Substitutions in a minibinder against an anti-sigma factor antagonist

We start with an 89-residue helical minibinder that rests its second and third helices against an anti-sigma factor antagonist from Chrysiogenaceae.

Target: MNKTVKNGVLVYQLAGEIEAKAGKALSSQIKTDLGSVAPSALLNFQDVTYMNSAGLRELIDIVKYCNKSGHKLKISNLPEDIREMFEFTNLTRVFAIFDTESQALASY

Starting design: SLEDEIKEKIEELFDVADNDGGEDGEPKARRLDNLFFRLIRIAVEDVDDPDEAIDIAEELFDIFDRVKNGEEIDYDELLDALIKLREEQ

Backbone model:
Amino acid sequence: MNKTVKNGVLVYQLAGEIEAKAGKALSSQIKTDLGSVAPSALLNFQDVTYMNSAGLRELIDIVKYCNKSGHKLKISNLPEDIREMFEFTNLTRVFAIFDTESQALASY
Amino acid sequence: SLEDEIKEKIEELFDVADNDGGEDGEPKARRLDNLFFRLIRIAVEDVDDPDEAIDIAEELFDIFDRVKNGEEIDYDELLDALIKLREEQ
Repeated sequence: MNKTVKNGVLVYQLAGEIEAKAGKALSSQIKTDLGSVAPSALLNFQDVTYMNSAGLRELIDIVKYCNKSGHKLKISNLPEDIREMFEFTNLTRVFAIFDTESQALASY
Repeated sequence: SLEDEIKEKIEELFDVADNDGGEDGEPKARRLDNLFFRLIRIAVEDVDDPDEAIDIAEELFDIFDRVKNGEEIDYDELLDALIKLREEQ
């Protein structure tokens, strides 16, 4: 996964399948980076092709970590099938979701 | 009732977990994920507090991991755990 800093926000460009391994790697990396590189993170899902329940679990773990530690986590560019997964599970309200990366960055 | 809905979805989960075969080309893992997503929906339905919804979802993820790892979970034990999660609101 690619990461860059934009406007003081650590932006993760996610790609491919987000499952147990990829989700755990993301979670570990975010927990290492926040506080040491930037206080906030943005996950860009534009190139993500698939996410399963294990991936969703890791995303929830990241949200909980950020809420407890006072870091802000936002999500942008959700593919339609993943947005539908969040809506179906009634978990949309627990994430800060934006249509585009630019919109998410402007909201900080 | 909420308890009846939870019981019904738990029974579906065990039915899927006990059957190794669905139709050709449909992996058991995807069928389990779909049932898990339905359980999350039921468990967090009408939960207004996002932090409480996160806590409930985490407990369900722990239960689901035990099922995926092939741990035998007593139906009554699972039902009691899920009811307890909803009562902690």

Every structure and outcome here comes from computation, and no affinity has been measured.

On binder helix 2, Asp33 hydrogen bonds to the target's Ser53, and Phe37 lies against Ser53, Leu56, Met85, Phe88 and Thr89. The binder's Arg38, Ile40, Arg41 and Val44 cover the target stretch from Phe88 to Leu91. On helix 3, Phe61 meets the target's Leu56 and Arg57, and Ile54 meets Lys64 and Val94. The same helix supplies salt bridges, from Asp55 and Glu58 to the target's Lys64 and from Asp62 and Asp65 to its Arg57. Each round alters the current lead, which at first is this design.

Round 1. With E45D, predicted binding stays about the same, and the lead stands. The binder's Glu45, in a loop, only grazes the target's Asn90. The shorter aspartate hydrogen bonds to it, and the binder's Arg41 gains a bond to the backbone of target Glu87. Exposed hydrogen bonds compete with water, which may be why these add so little.

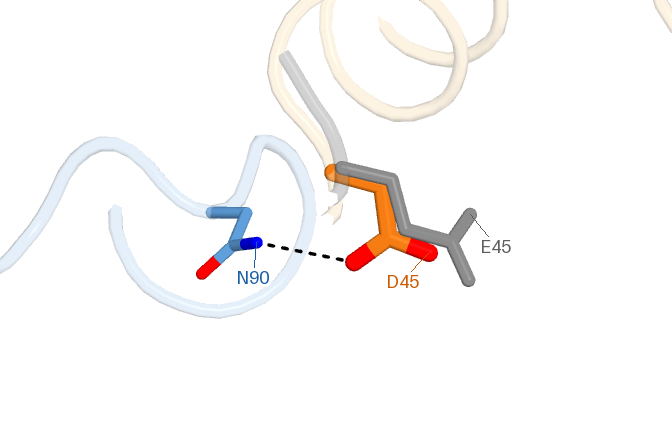
E45D beside the target's Asn90, with the old side chain gray, the new one orange and target residues blue. Throughout, dashed lines are the polar contacts of just the one model drawn; the text goes by what most predictions agree on, which may be fewer bonds.

Round 2. K9L is expected to make a stronger binder, and it becomes the current lead. Position 9 is on binder helix 1, where neither lysine nor leucine keeps a steady contact with the target. Leucine might help the binder's helices fit together, but the contacts do not explain the gain.

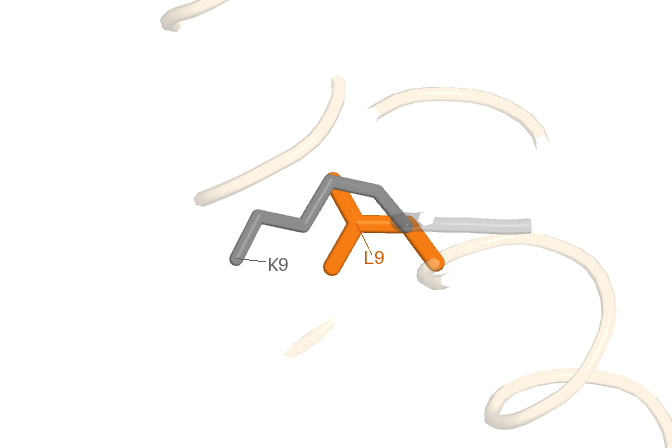
K9L, with no target residue near enough to draw.

Round 3. From F37N we expect a weaker binder, so it is dropped. Asparagine on helix 2 still touches the target's Phe88 and Thr89, but it gives up Ser53, Leu56 and Met85, which the phenylalanine ring reaches. A small polar side chain probably leaves this largely hydrophobic patch poorly covered.

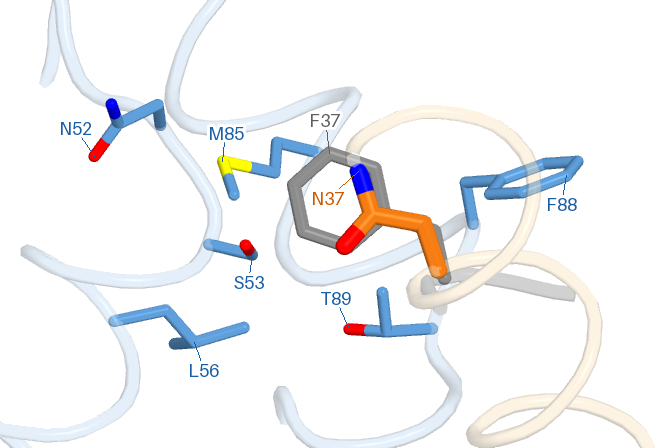
F37N among the target's Ser53, Leu56, Met85, Phe88 and Thr89.

Round 4. E26R leaves the expected strength essentially unchanged and is not kept. It reverses a charge in a binder loop, but neither glutamate nor arginine has a lasting partner on the target, so there may be little for the new charge to act on.

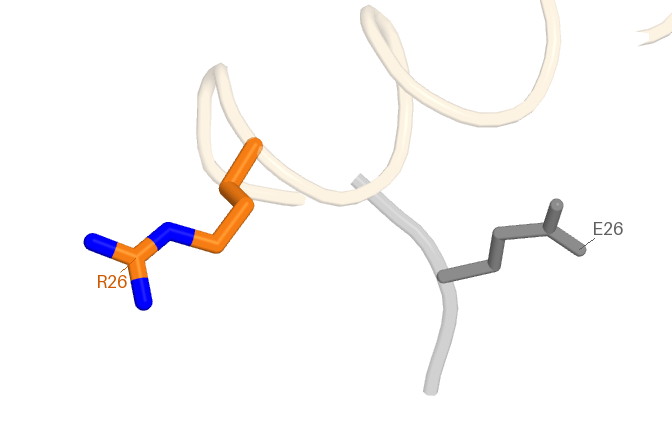
E26R, with the old binder overlaid on the new pose and no target residue close enough to show.

Round 5. The F37Y design is predicted to bind about as well as the current lead, which stays in place. Tyrosine preserves the contacts of the phenylalanine ring and adds a hydrogen bond to the backbone of the target's Ser53. Set beside asparagine, this suggests that the large ring is what matters, and that a hydroxyl is tolerated without much reward.

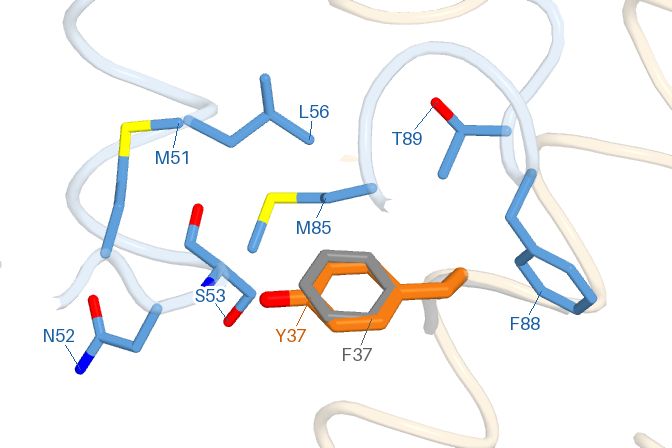
F37Y facing the target's Ser53, Leu56, Met85, Phe88 and Thr89.

Round 6. Together, L13M+F37Y+E77Q give what is expected to be a stronger binder, and all three join K9L in the current lead. Tyr37 again bonds to the backbone of the target's Ser53, though it no longer touches Leu56. The binder's Ile40 picks up target Thr89, while its Lys68 loses a hydrogen bond to Ser53. Positions 13 and 77, on helices 1 and 4, have no steady target contact before or after. Since F37Y alone is neutral, the other substitutions presumably contribute, but we cannot divide the credit.

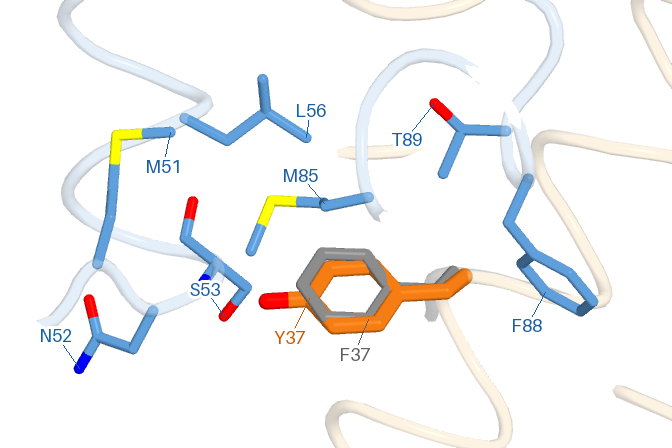
F37Y from the combined design, near the target's Ser53, Leu56, Met85, Phe88 and Thr89.

Round 7. We set aside D33P+R41T+F64L, which is expected to be a much weaker binder. In the lead, Asp33 hydrogen bonds to the target's Ser53, Phe64 brushes that serine, and Arg41 engages Phe88, Thr89 and Asn90. The variant cannot be placed on the target reliably, so we have no new contacts to read. Proline in helix 2 is a natural suspect, since it disrupts helices and lacks aspartate's carboxylate, but its effect is not isolated.

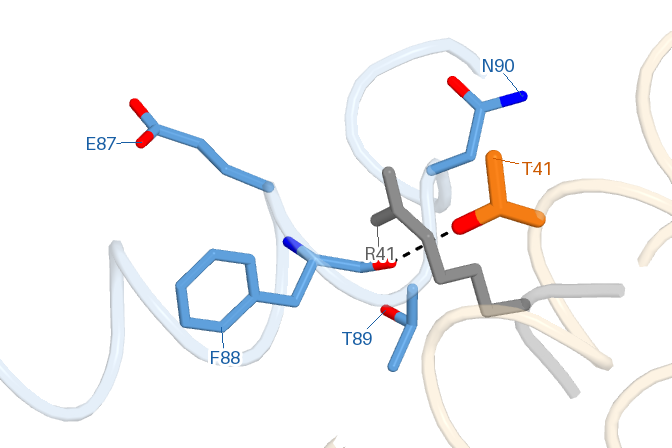
R41T near the target's Glu87, Phe88, Thr89 and Asn90.

Round 8. F61R alone makes for a far weaker binder in the prediction and is discarded. Phe61 on helix 3 spans the target's Ser53, Leu56 and Arg57, whereas arginine keeps only Arg57, putting positive charge beside positive charge. The binder also loses the salt bridge from Asp62 to Arg57 and the bond from Asp33 to the Ser53 backbone. New contacts, including binder Asp51 with target Asn67, apparently cannot offset the likely repulsion and the missing ring.

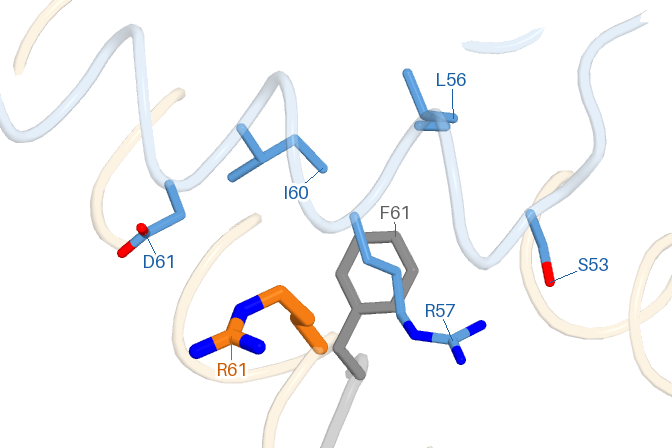
F61R beside the target's Ser53, Leu56, Arg57 and Ile60.

Round 9. A much weaker binder is the expectation for D33L+F36Y+F61D, and the lead holds. The binder sits differently on the target. Leu33 meets target Tyr50 in place of aspartate's bonds to Ser53. Tyr36 touches Asn52 and bonds to the Ser53 backbone, where phenylalanine made only a glancing contact. Asp61 hydrogen bonds to Ser53 and Ala54 but leaves Leu56 and Arg57. These polar contacts seem a poor exchange for the original fit, though no single substitution can be blamed.

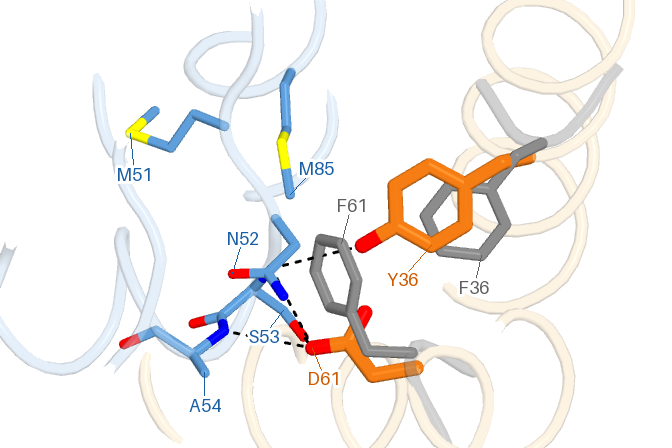
F61D and F36Y near the target's Asn52, Ser53 and Ala54, with the old binder superimposed on the new pose.

Round 10. For R41Q+D51E+F61M, expected binding is far weaker, and none is carried forward. Gln41 reproduces arginine's contacts with the target's Phe88, Thr89 and Asn90, and Glu51, like aspartate, hardly reaches Asn67. Met61 keeps Leu56 and Arg57, trading Ser53 for Ile60. A flexible chain may stand in poorly for a flat ring, or the charge at 41 may matter, but such similar contacts do not account for so large a drop.

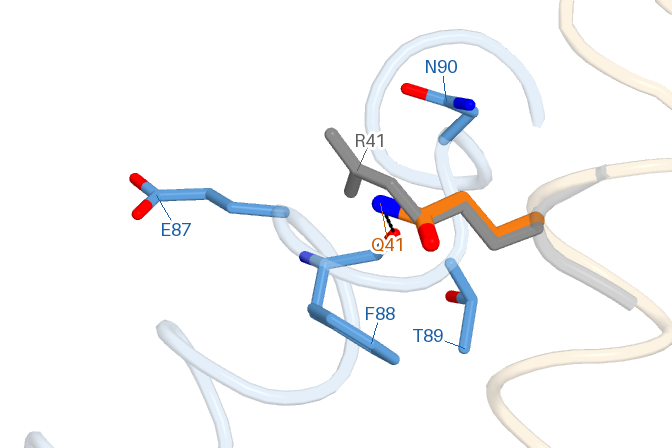
R41Q against the target's Phe88, Thr89 and Asn90.

Round 11. D33E+R38E+V44W is expected to bind much more weakly and goes no further. Glu33 still bonds to the target's Ser53, but no longer to its backbone. Glu38 touches Phe88 as arginine does, with the opposite charge. Trp44 extends valine's contact with Asn90 to Leu91 and Val94, while the binder's Ile40 loses Leu91 and its Arg41 loses a backbone bond to Asn90. The bulky ring may crowd out its neighbours, although the other two substitutions could also be responsible.

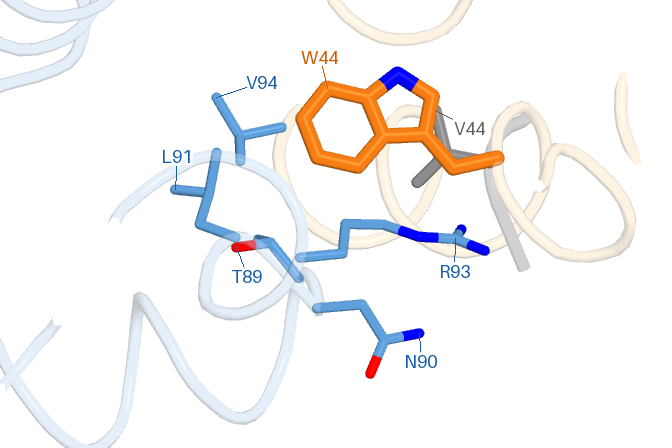
V44W among the target's Asn90, Leu91, Arg93 and Val94.

Round 12. Combining D33H+I40M+A53I yields a far weaker predicted binder, so we stay with the current lead. His33 touches the target's Asn52 and keeps only the backbone bond to Ser53. Met40 retains Thr89 but loses Leu91. On binder helix 3, Ile53 presses against Asn90, Arg93 and Val94, a region alanine scarcely reaches. The binder's Asp48 gains a salt bridge to Arg93, but its Arg38 and Arg41 lose interactions with Phe88. One reading is that added bulk lifts helix 2 away, though the three effects are entangled.

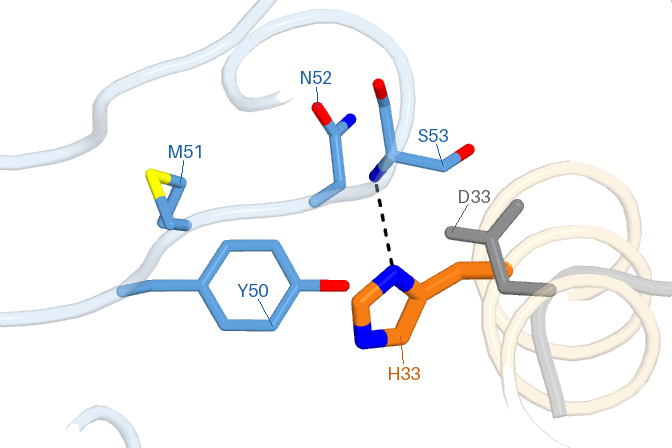
D33H near the target's Tyr50, Met51, Asn52 and Ser53.

Round 13. R38Q+F61H+D65E is expected to be neither stronger nor weaker to any real degree, and it is not adopted. Gln38 takes over arginine's contact with the target's Phe88, and Glu65 maintains aspartate's salt bridge to Arg57. His61 gives up Ser53 but stays against Leu56 and Arg57. Of the replacements for Phe61 so far, only histidine has a flat ring, and only its design holds up. That hints that shape matters here, although the accompanying substitutions differ.

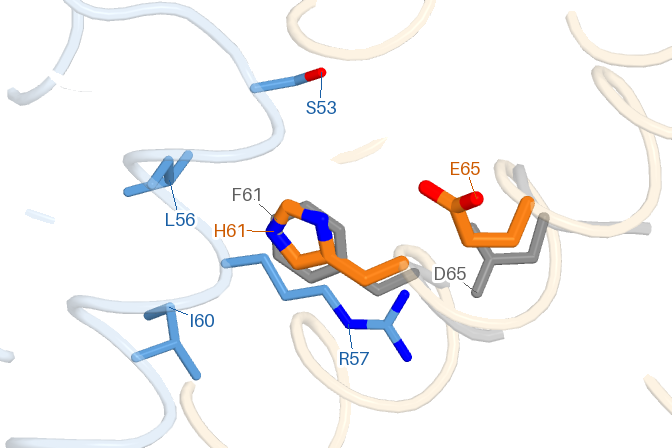
F61H and D65E beside the target's Ser53, Leu56, Arg57 and Ile60.

Round 14. With I40S, we expect a much weaker binder and keep the isoleucine. Ile40 on helix 2 rests against the target's Thr89 and Leu91. Serine stays with Thr89 and bonds to its backbone, but loses Leu91. Helix 3 adjusts too, with binder Ala57 meeting Leu91 and Asp55 losing its salt bridge to Lys64. The new hydrogen bond probably cannot replace isoleucine's hydrophobic fit, and the Met40 design also lost this Leu91 contact.

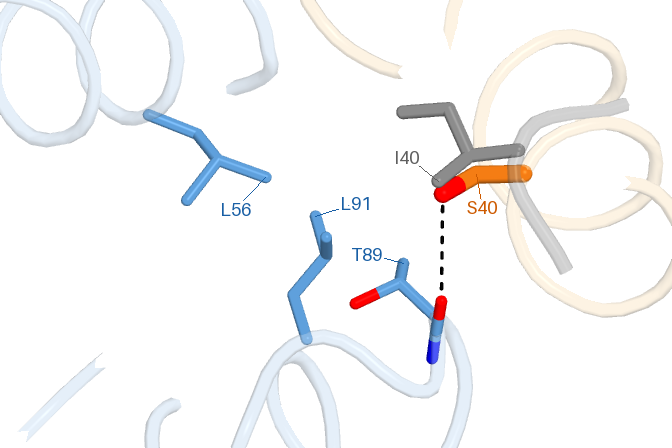
I40S near the target's Leu56, Thr89 and Leu91.

Round 15. L85I produces an expected stronger binder and enters the current lead. Position 85 on binder helix 4 makes no persistent target contact as either leucine or isoleucine. The different branching might suit the binder's own fold, but the interface offers no explanation.

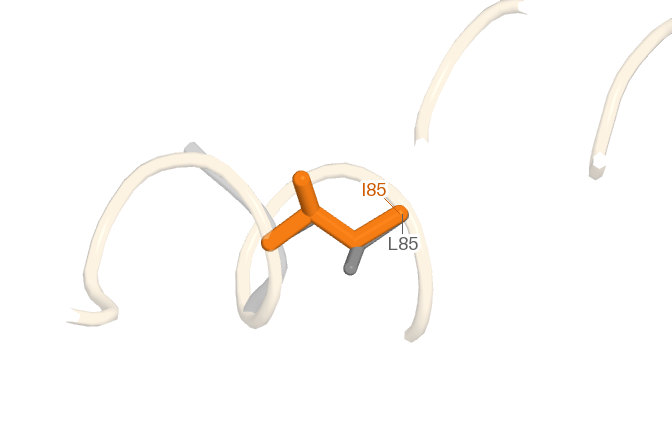
L85I, with no target residue within drawing distance.

Round 16. The prediction for A17R is a far weaker binder, and alanine stays. Neither side chain, on binder helix 1, holds a contact with the target, so the cause is not visible at the interface. Possibly a long, charged residue disturbs the fold where a small one fits.

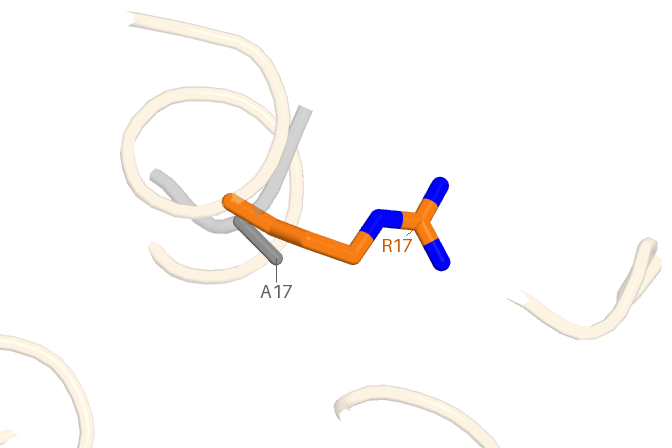
A17R, with no target residue close enough to appear.

Round 17. On its own, D65E is expected to bind much as the current lead does, and it is left out. Aspartate and glutamate on helix 3 both form a salt bridge with the target's Arg57. As in round 13, this pairing seems to accommodate either length of acid.

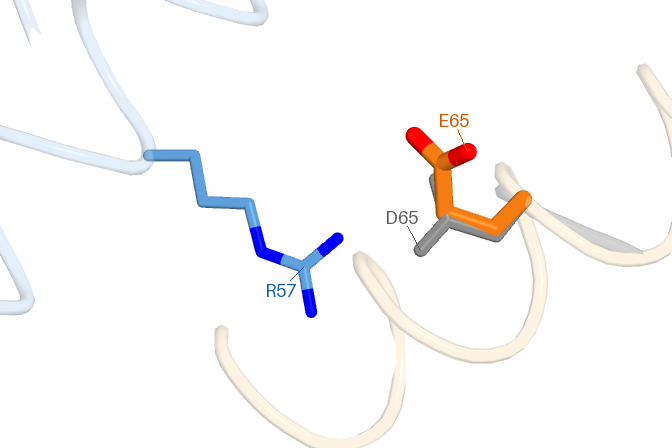
D65E next to the target's Arg57.

The best design overall carries K9L+L13M+F37Y+E77Q+L85I. It is expected to be a much stronger binder than the start, and its interface is modelled with confidence. Among its substitutions, only Tyr37 steadily touches the target.

Final design: SLEDEIKELIEEMFDVADNDGGEDGEPKARRLDNLFYRLIRIAVEDVDDPDEAIDIAEELFDIFDRVKNGEEIDYDQLLDALIKIREEQ

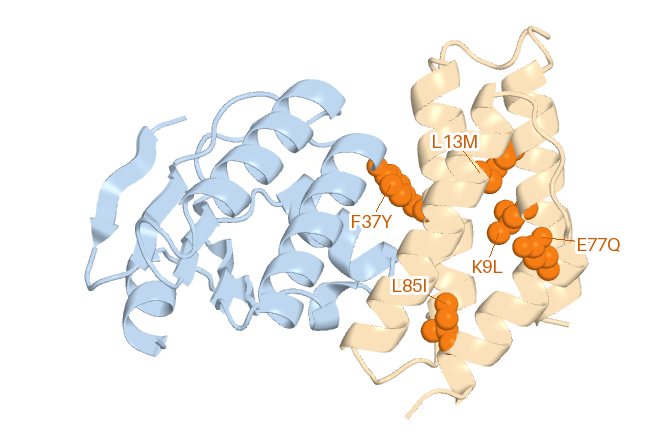
The final complex, with the target pale blue, the binder pale orange and the side chains that differ from the start as orange spheres.

What does this target want? The predictions favor a phenylalanine or tyrosine at binder position 37, over the target's Met85, Phe88 and Thr89, and isoleucine at 40, reaching Leu91. At 61 they favor a flat ring against Leu56 and Arg57: phenylalanine, or perhaps histidine. These positions have the clearest support. Asp33 at the target's Ser53, and Arg41 and Val44 along Phe88 to Asn90, also look worth keeping, though they were only changed in combinations. Every lead retains the helix 3 acids facing the target's Arg57 and Lys64, and position 65 accepts either acid.

The predictions argue against small polar residues at 37 or 40, arginine at 61 or 17 and, less certainly, extra bulk at 44 or 53. An added hydrogen bond is no assurance of improvement. What they favor is preserving the hydrophobic fit and charge pairing at the interface while exploring the rest of the binder, where substitutions such as K9L and L85I can help without touching the target.